Engineer: The target is Coenzyme PQQ synthesis D from Desulfatibacillum.

Target sequence: MKSHRKKGRAGASDKKQETALISREEALAVVPMKNRDVVETRLESGDVVLEYPVTVRPFIAGIMKRIGRKAPPVQIKRIQLDALGTATWDMIDGEKSVGRLIKAFAGQYRLHPKEAETSVTQFIRELGKRGLIGLS

Starting nanobody, numbered sequentially rather than by an antibody scheme: DVQLVESGGGVVQPGGSLRLSCVASGYTSSIYLMGWYRQAPGKEREKVAHINRNGGTNYADSAKGRFTISRDESKNTVYLQMNSLRPEDTAAYYCRADTGFTSPGYWGQGTLVTVSS

Modelled complex:
Amino acid sequence: MKSHRKKGRAGASDKKQETALISREEALAVVPMKNRDVVETRLESGDVVLEYPVTVRPFIAGIMKRIGRKAPPVQIKRIQLDALGTATWDMIDGEKSVGRLIKAFAGQYRLHPKEAETSVTQFIRELGKRGLIGLS
Amino acid sequence: DVQLVESGGGVVQPGGSLRLSCVASGYTSSIYLMGWYRQAPGKEREKVAHINRNGGTNYADSAKGRFTISRDESKNTVYLQMNSLRPEDTAAYYCRADTGFTSPGYWGQGTLVTVSS
Repeated sequence: MKSHRKKGRAGASDKKQETALISREEALAVVPMKNRDVVETRLESGDVVLEYPVTVRPFIAGIMKRIGRKAPPVQIKRIQLDALGTATWDMIDGEKSVGRLIKAFAGQYRLHPKEAETSVTQFIRELGKRGLIGLS
Repeated sequence: DVQLVESGGGVVQPGGSLRLSCVASGYTSSIYLMGWYRQAPGKEREKVAHINRNGGTNYADSAKGRFTISRDESKNTVYLQMNSLRPEDTAAYYCRADTGFTSPGYWGQGTLVTVSS
């Protein structure tokens, strides 16, 4: 929120340990929100396919402009979600926290709570890395 | 890659039973969830049942109380025991394996179940 760790710590092990203590509770409280630029298509199997733009890196685009070449177009990437990914993606509404998604997912698929937590948090991280969701 | 081969389909009368089998091969240690889907002529494919690697099961409402999904101890074979079969259960039955959230699922070729007198 408004406080930050202002002081350095004596060693790296102190930072690692403190980071580990904070990450789980904070991660579960995060509320994912779908990126507006993502295009969803649903296959006959029920699986969702996500298409999303990937921009050329600014350094490369700048070089091409300087030598008079047109910057390459935005590249469209596709990723297909399986049944588990589709169900989780469909629950992302900008209101449910990751913790709420885990509980809903575990209930729907009758999964062990720890397995559901590991899988959903990994999936959310993967979506975030690709720019498919924002995290708040 | 994972390959799935279904067997056990056939023609039965209403009230009869069938046991479907699905044998998985290839990179089977990555399988998170296995299940059965079905598609009747002119209808959308629908989930029937699934089982996770912890043995947890889930059933569609149409299957509850009549169908049982189970797993071999080897974890490479999944079964669907179908009892009290009805004409509405007539469909192609497909085995599916899920290995991750952002990977496509794997499908078998299907096995046909026909329930008619």

Analyst: Every structure and outcome here comes from computational prediction, not from measurement.

Engineer: What does R96N do in the binder's CDR3?

Analyst: It gives a far poorer predicted binder. Arg96 forms a salt bridge with target Asp47, and with asparagine there the complex cannot be modelled reliably. A short, neutral side chain probably cannot replace that charge pairing. The starting design remains the incumbent.

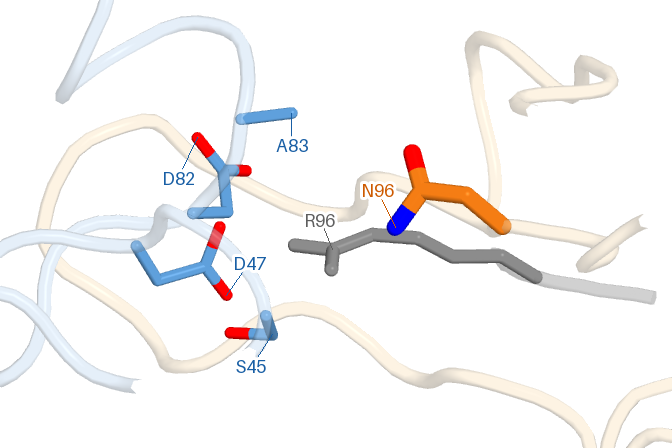
R96N is shown with the old side chain in gray, the new one in orange, and target Ser45, Asp47, Asp82 and Ala83 in blue. In every panel, a dashed line is a polar contact in that particular model; a bond that most other predictions lack is treated as absent in the text.

Engineer: How about Y32R+R96I, in CDR1 and CDR3?

Analyst: This candidate scores far below the incumbent. Binder Tyr32 lies against target Leu84 and Glu115 and hydrogen-bonds to Ser119, so the pair removes both that ring and the arginine facing Asp47. No dependable binding geometry emerges, and the blame cannot be divided.

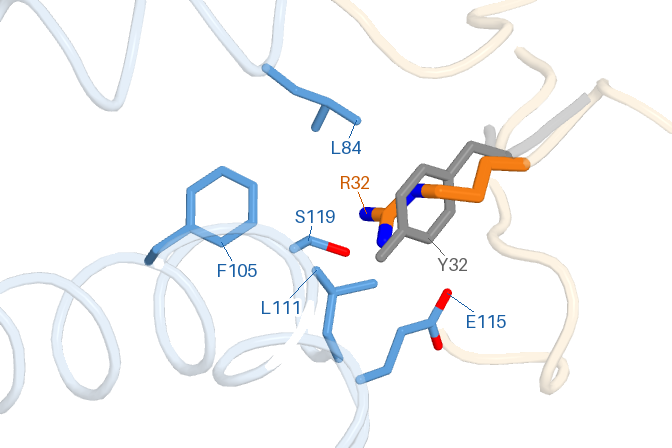
Y32R is laid onto the earlier design's pose, near target Leu84, Phe105, Leu111, Glu115 and Ser119.

Engineer: And F101I, in the middle of CDR3?

Analyst: It is expected to reduce affinity sharply. Binder Phe101 sits among target Leu84, Gly85, Thr88, Phe105, Ser119 and Phe123, while its backbone bonds to that of Asp82. The variant has no clear placement. Isoleucine is hydrophobic too, but presumably cannot fill the ring's space.

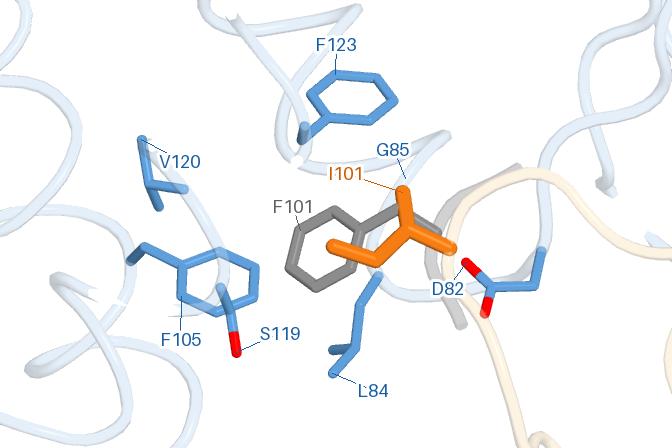
F101I is shown among target residues including Leu84, Phe105, Ser119 and Phe123.

Engineer: What happens with N54K+G100S, in CDR2 and CDR3?

Analyst: The pair outperforms the incumbent in silico and replaces it. Binder Asn54 hydrogen-bonds to target Glu115, whereas Lys54 rests against His112. Ser100 keeps glycine's backbone hydrogen bond to target Asp82. Elsewhere, binder Gln39 gains a hydrogen bond to Glu44, and Tyr32 loses its bond to Ser119. Neither substitution can be credited alone.

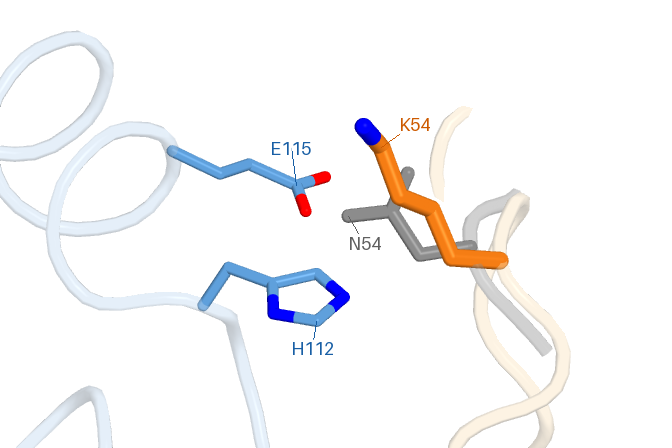
N54K is shown beside target His112 and Glu115.

Engineer: From there, what does S100Y do?

Analyst: It is computed to be strongly unfavorable. Ser100 meets target Asp82 through its backbone, and with tyrosine the binding arrangement becomes uncertain. The loop may not accommodate a large ring here.

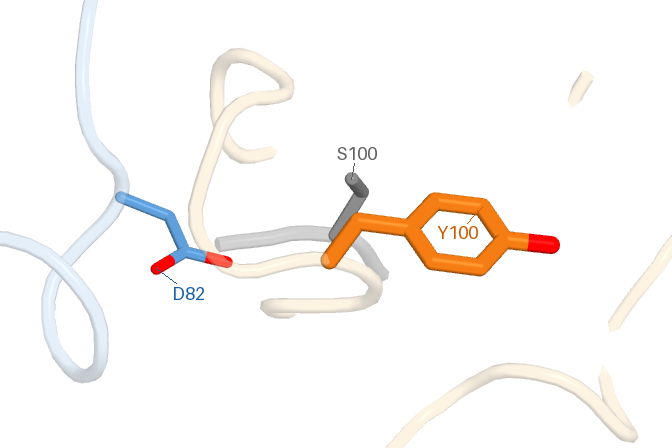
S100Y is shown with target Asp82.

Engineer: What about K54F in CDR2?

Analyst: That is a far better predicted binder, and the new incumbent. Where lysine touches target His112, phenylalanine lies against Leu111 and Glu115, plausibly covering the leucine and the nonpolar stem of the glutamate. Binder Tyr32 regains its hydrogen bond to Ser119 and Thr99 adds a backbone bond to Asp82, although Asn52 loses its bond to the target's Arg110 backbone.

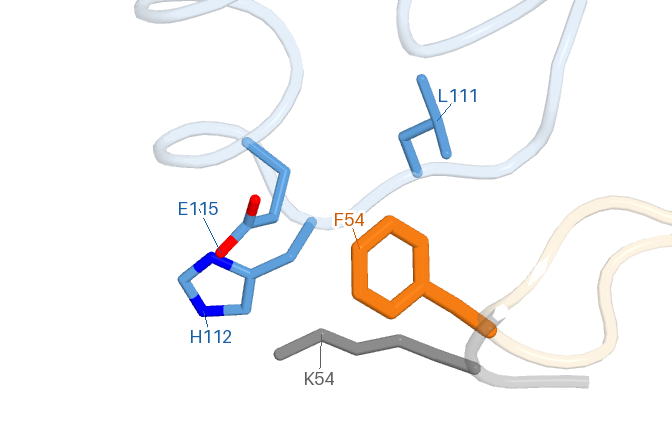
K54F is shown near target Leu111, His112 and Glu115.

Engineer: How does P104F fare in CDR3?

Analyst: It underperforms badly in silico. Binder Pro104 rests on target Gln80, and the phenylalanine variant yields no trustworthy complex. Proline's compact, rigid ring may help shape the loop.

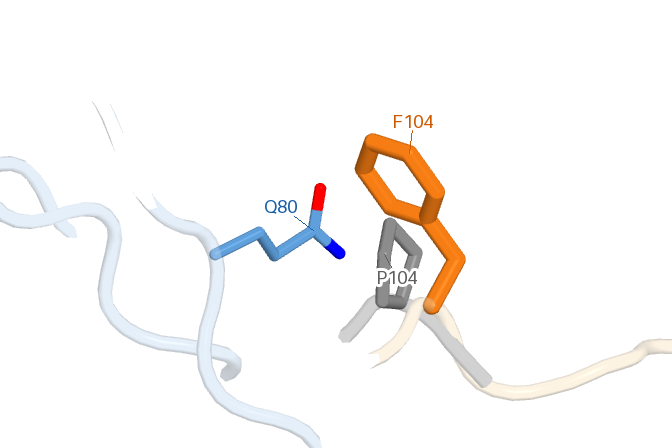
P104F is shown beside target Gln80.

Engineer: And S100A?

Analyst: Alanine scores far below the incumbent. The backbone bond to target Asp82 survives, and binder Arg53 even gains a salt bridge with Glu115. The substitution removes only a hydroxyl, and the contacts do not explain the drop.

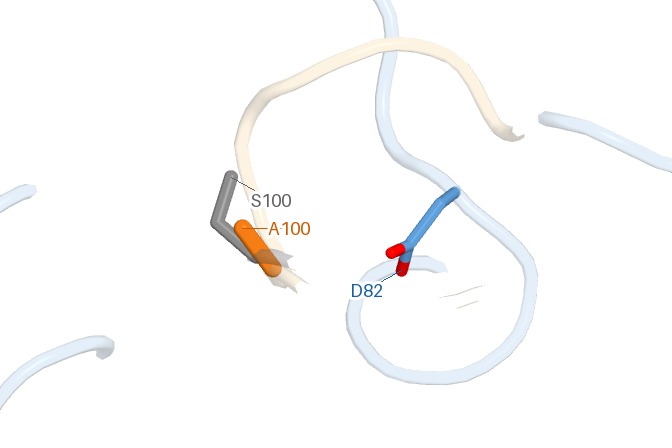
S100A is shown next to target Asp82.

Engineer: What about changing two CDR3 neighbors with T99N+S100E?

Analyst: Together they are expected to reduce affinity greatly. Thr99's backbone bond to target Asp82 disappears, leaving Asn99 only grazing Asp82 and Leu84, while Glu100 retains its own backbone bond. Either the lost bond or the added negative charge near Asp82 could be responsible.

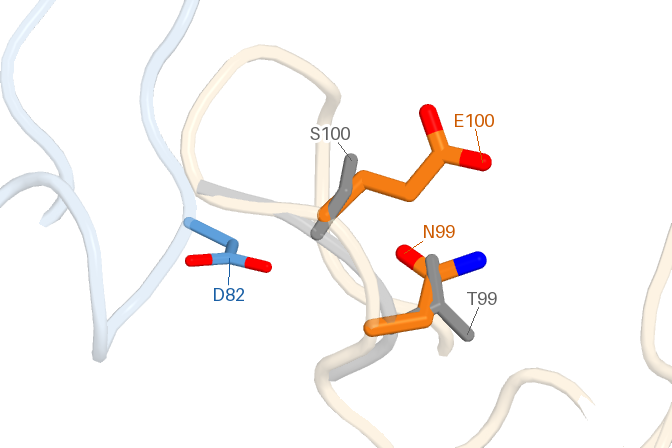
T99N+S100E is shown with target Asp82.

Engineer: How does S100D do on its own?

Analyst: It is a poorer predicted binder, so serine stays. Asp100 loses the backbone bond and hardly meets target Asp82, perhaps because the carboxylates repel. Binder Tyr32 gives up its contacts with Leu111 and Ser119 and bonds to Asp82 instead, while Thr102 picks up target Leu81.

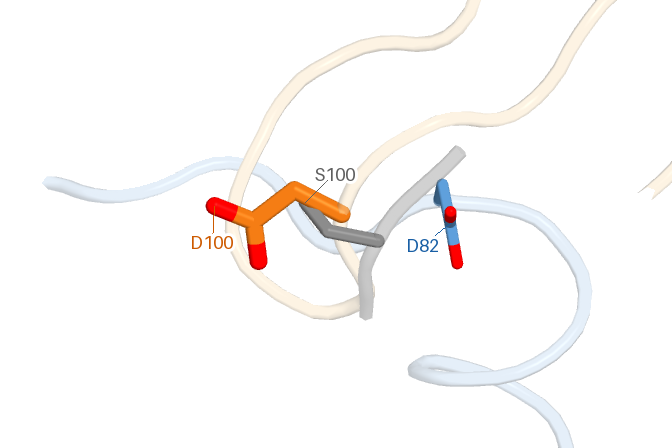
S100D is shown near target Asp82.

Engineer: What does D98N do, earlier in the same loop?

Analyst: It is computed to be highly unfavorable. Binder Asp98 lies close to the like-charged target Asp82, so neutralizing it might seem helpful. However, it also fits against Asp82, Ala83 and Leu84 and hydrogen-bonds to the Ala83 backbone. The asparagine variant cannot be placed with confidence, possibly because an amide accepts that bond less well than a carboxylate.

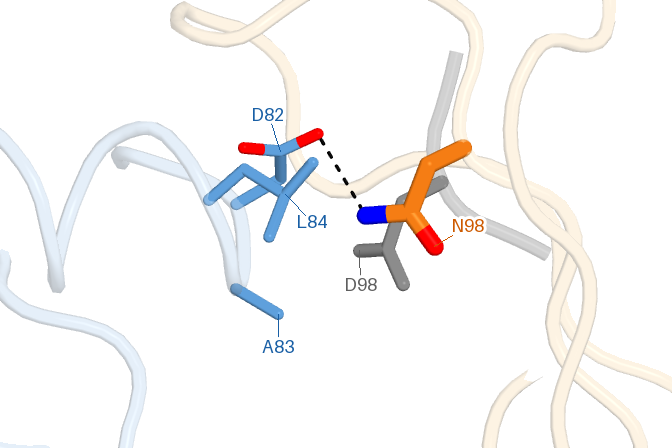
D98N is shown with target Asp82, Ala83 and Leu84.

Engineer: And Y32W in CDR1?

Analyst: Tryptophan is expected to enhance affinity, and this candidate becomes the incumbent. Like tyrosine, it contacts target Leu84 and Leu111 and hydrogen-bonds to Ser119, but it also reaches Phe105 and Tyr109. The larger ring appears to cover more of this hydrophobic patch while still offering a hydrogen-bond donor.

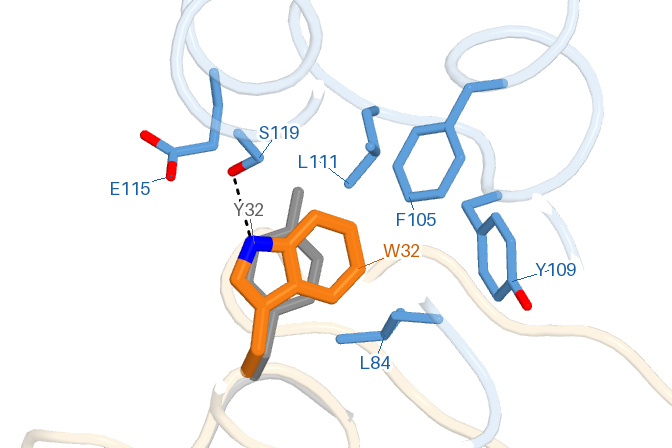
Y32W is shown among target Leu84, Phe105, Tyr109, Leu111, Glu115 and Ser119.

Engineer: What comes of D98L?

Analyst: The candidate scores far below the incumbent. Leucine's side chain cannot reproduce Asp98's hydrogen bond to the target's Ala83 backbone, and no convincing complex results. Taken with D98N, this suggests that the carboxylate matters despite the nearby Asp82.

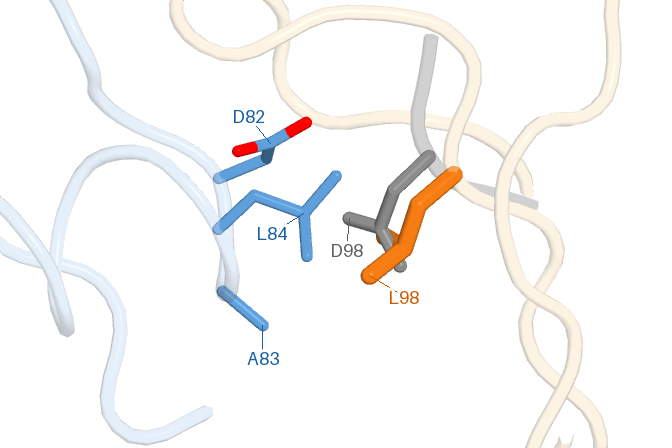
D98L is shown beside target Asp82, Ala83 and Leu84.

Engineer: How about S100R+P104G, both in CDR3?

Analyst: That combination is a much poorer predicted binder. Arg100 keeps the backbone bond to target Asp82, and Gly104 trades proline's packing against Gln80 for a bond between backbones. Binder Trp32 loses target Phe105 and now touches Ser119 without a hydrogen bond, while Leu33 loses Leu84. A looser loop or the bulky arginine might shift the fit, but their effects are not separated.

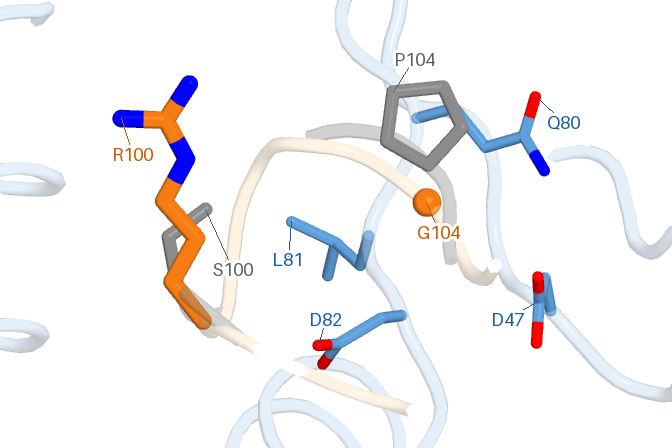
S100R+P104G is shown with target Asp47, Gln80, Leu81 and Asp82.

Engineer: What is the effect of N52Y in CDR2?

Analyst: In silico, it underperforms by a wide margin. In the incumbent, Asn52 hydrogen-bonds to the backbone of target Tyr109. Tyrosine instead presses against Leu84, Tyr109 and Leu111, while binder Trp32 loses Phe105 and its Ser119 bond, and Leu33 loses Tyr109. The new ring seems to compete for a surface that CDR1 already covers.

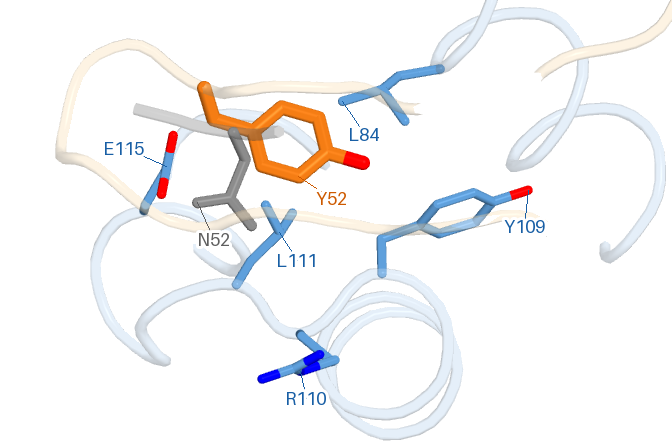
N52Y is shown near target Leu84, Tyr109, Arg110, Leu111 and Glu115.

Engineer: And F101Y in CDR3?

Analyst: It is computed to be very unfavorable. Tyrosine keeps the ring's contacts with target Leu84, Gly85, Phe105, Ser119 and Phe123, along with the backbone pairing to Asp82. A further backbone bond to Asp82 disappears, as does binder Trp32's hydrogen bond to Ser119. The added hydroxyl may be poorly tolerated in this largely nonpolar pocket.

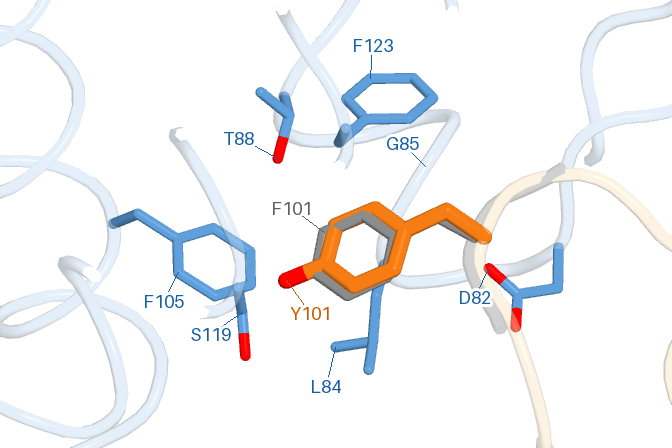
F101Y is shown among target residues including Asp82, Leu84, Phe105, Ser119 and Phe123.

Engineer: Which design comes out best overall?

Analyst: The one carrying Y32W+N54F+G100S, which is a far better predicted binder than the start.

Final sequence: DVQLVESGGGVVQPGGSLRLSCVASGYTSSIWLMGWYRQAPGKEREKVAHINRFGGTNYADSAKGRFTISRDESKNTVYLQMNSLRPEDTAAYYCRADTSFTSPGYWGQGTLVTVSS

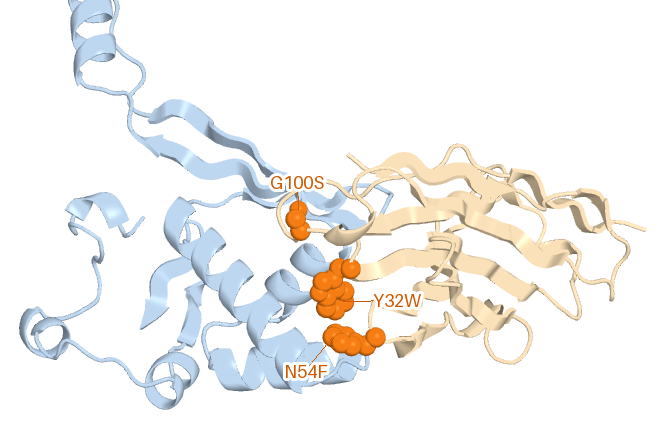
The final complex is shown with the target in pale blue, the binder in pale orange, and the side chains that differ from the start as orange spheres.

Engineer: What does this target want from a binder?

Analyst: The predictions favor aromatic rings at specific binder positions: Phe101 in the pocket lined by target Leu84, Phe105 and Phe123, Trp32 across Leu84, Phe105, Tyr109 and Leu111 with a bond to Ser119, and Phe54 against Glu115.

Around these, they favor keeping the polar anchors: binder Arg96 with target Asp47, Asp98 with the Ala83 backbone, and the small Asn52 with the Tyr109 backbone. They also favor a CDR3 whose backbone bonds to target Asp82, with serine at position 100 and Pro104 resting on Gln80.

They disfavor removing the charge at 96 or 98, putting tyrosine at 52, or replacing Pro104. Even small chemical changes such as S100A and F101Y carry a large predicted cost, so preserving most contacts is no assurance that a substitution will be tolerated.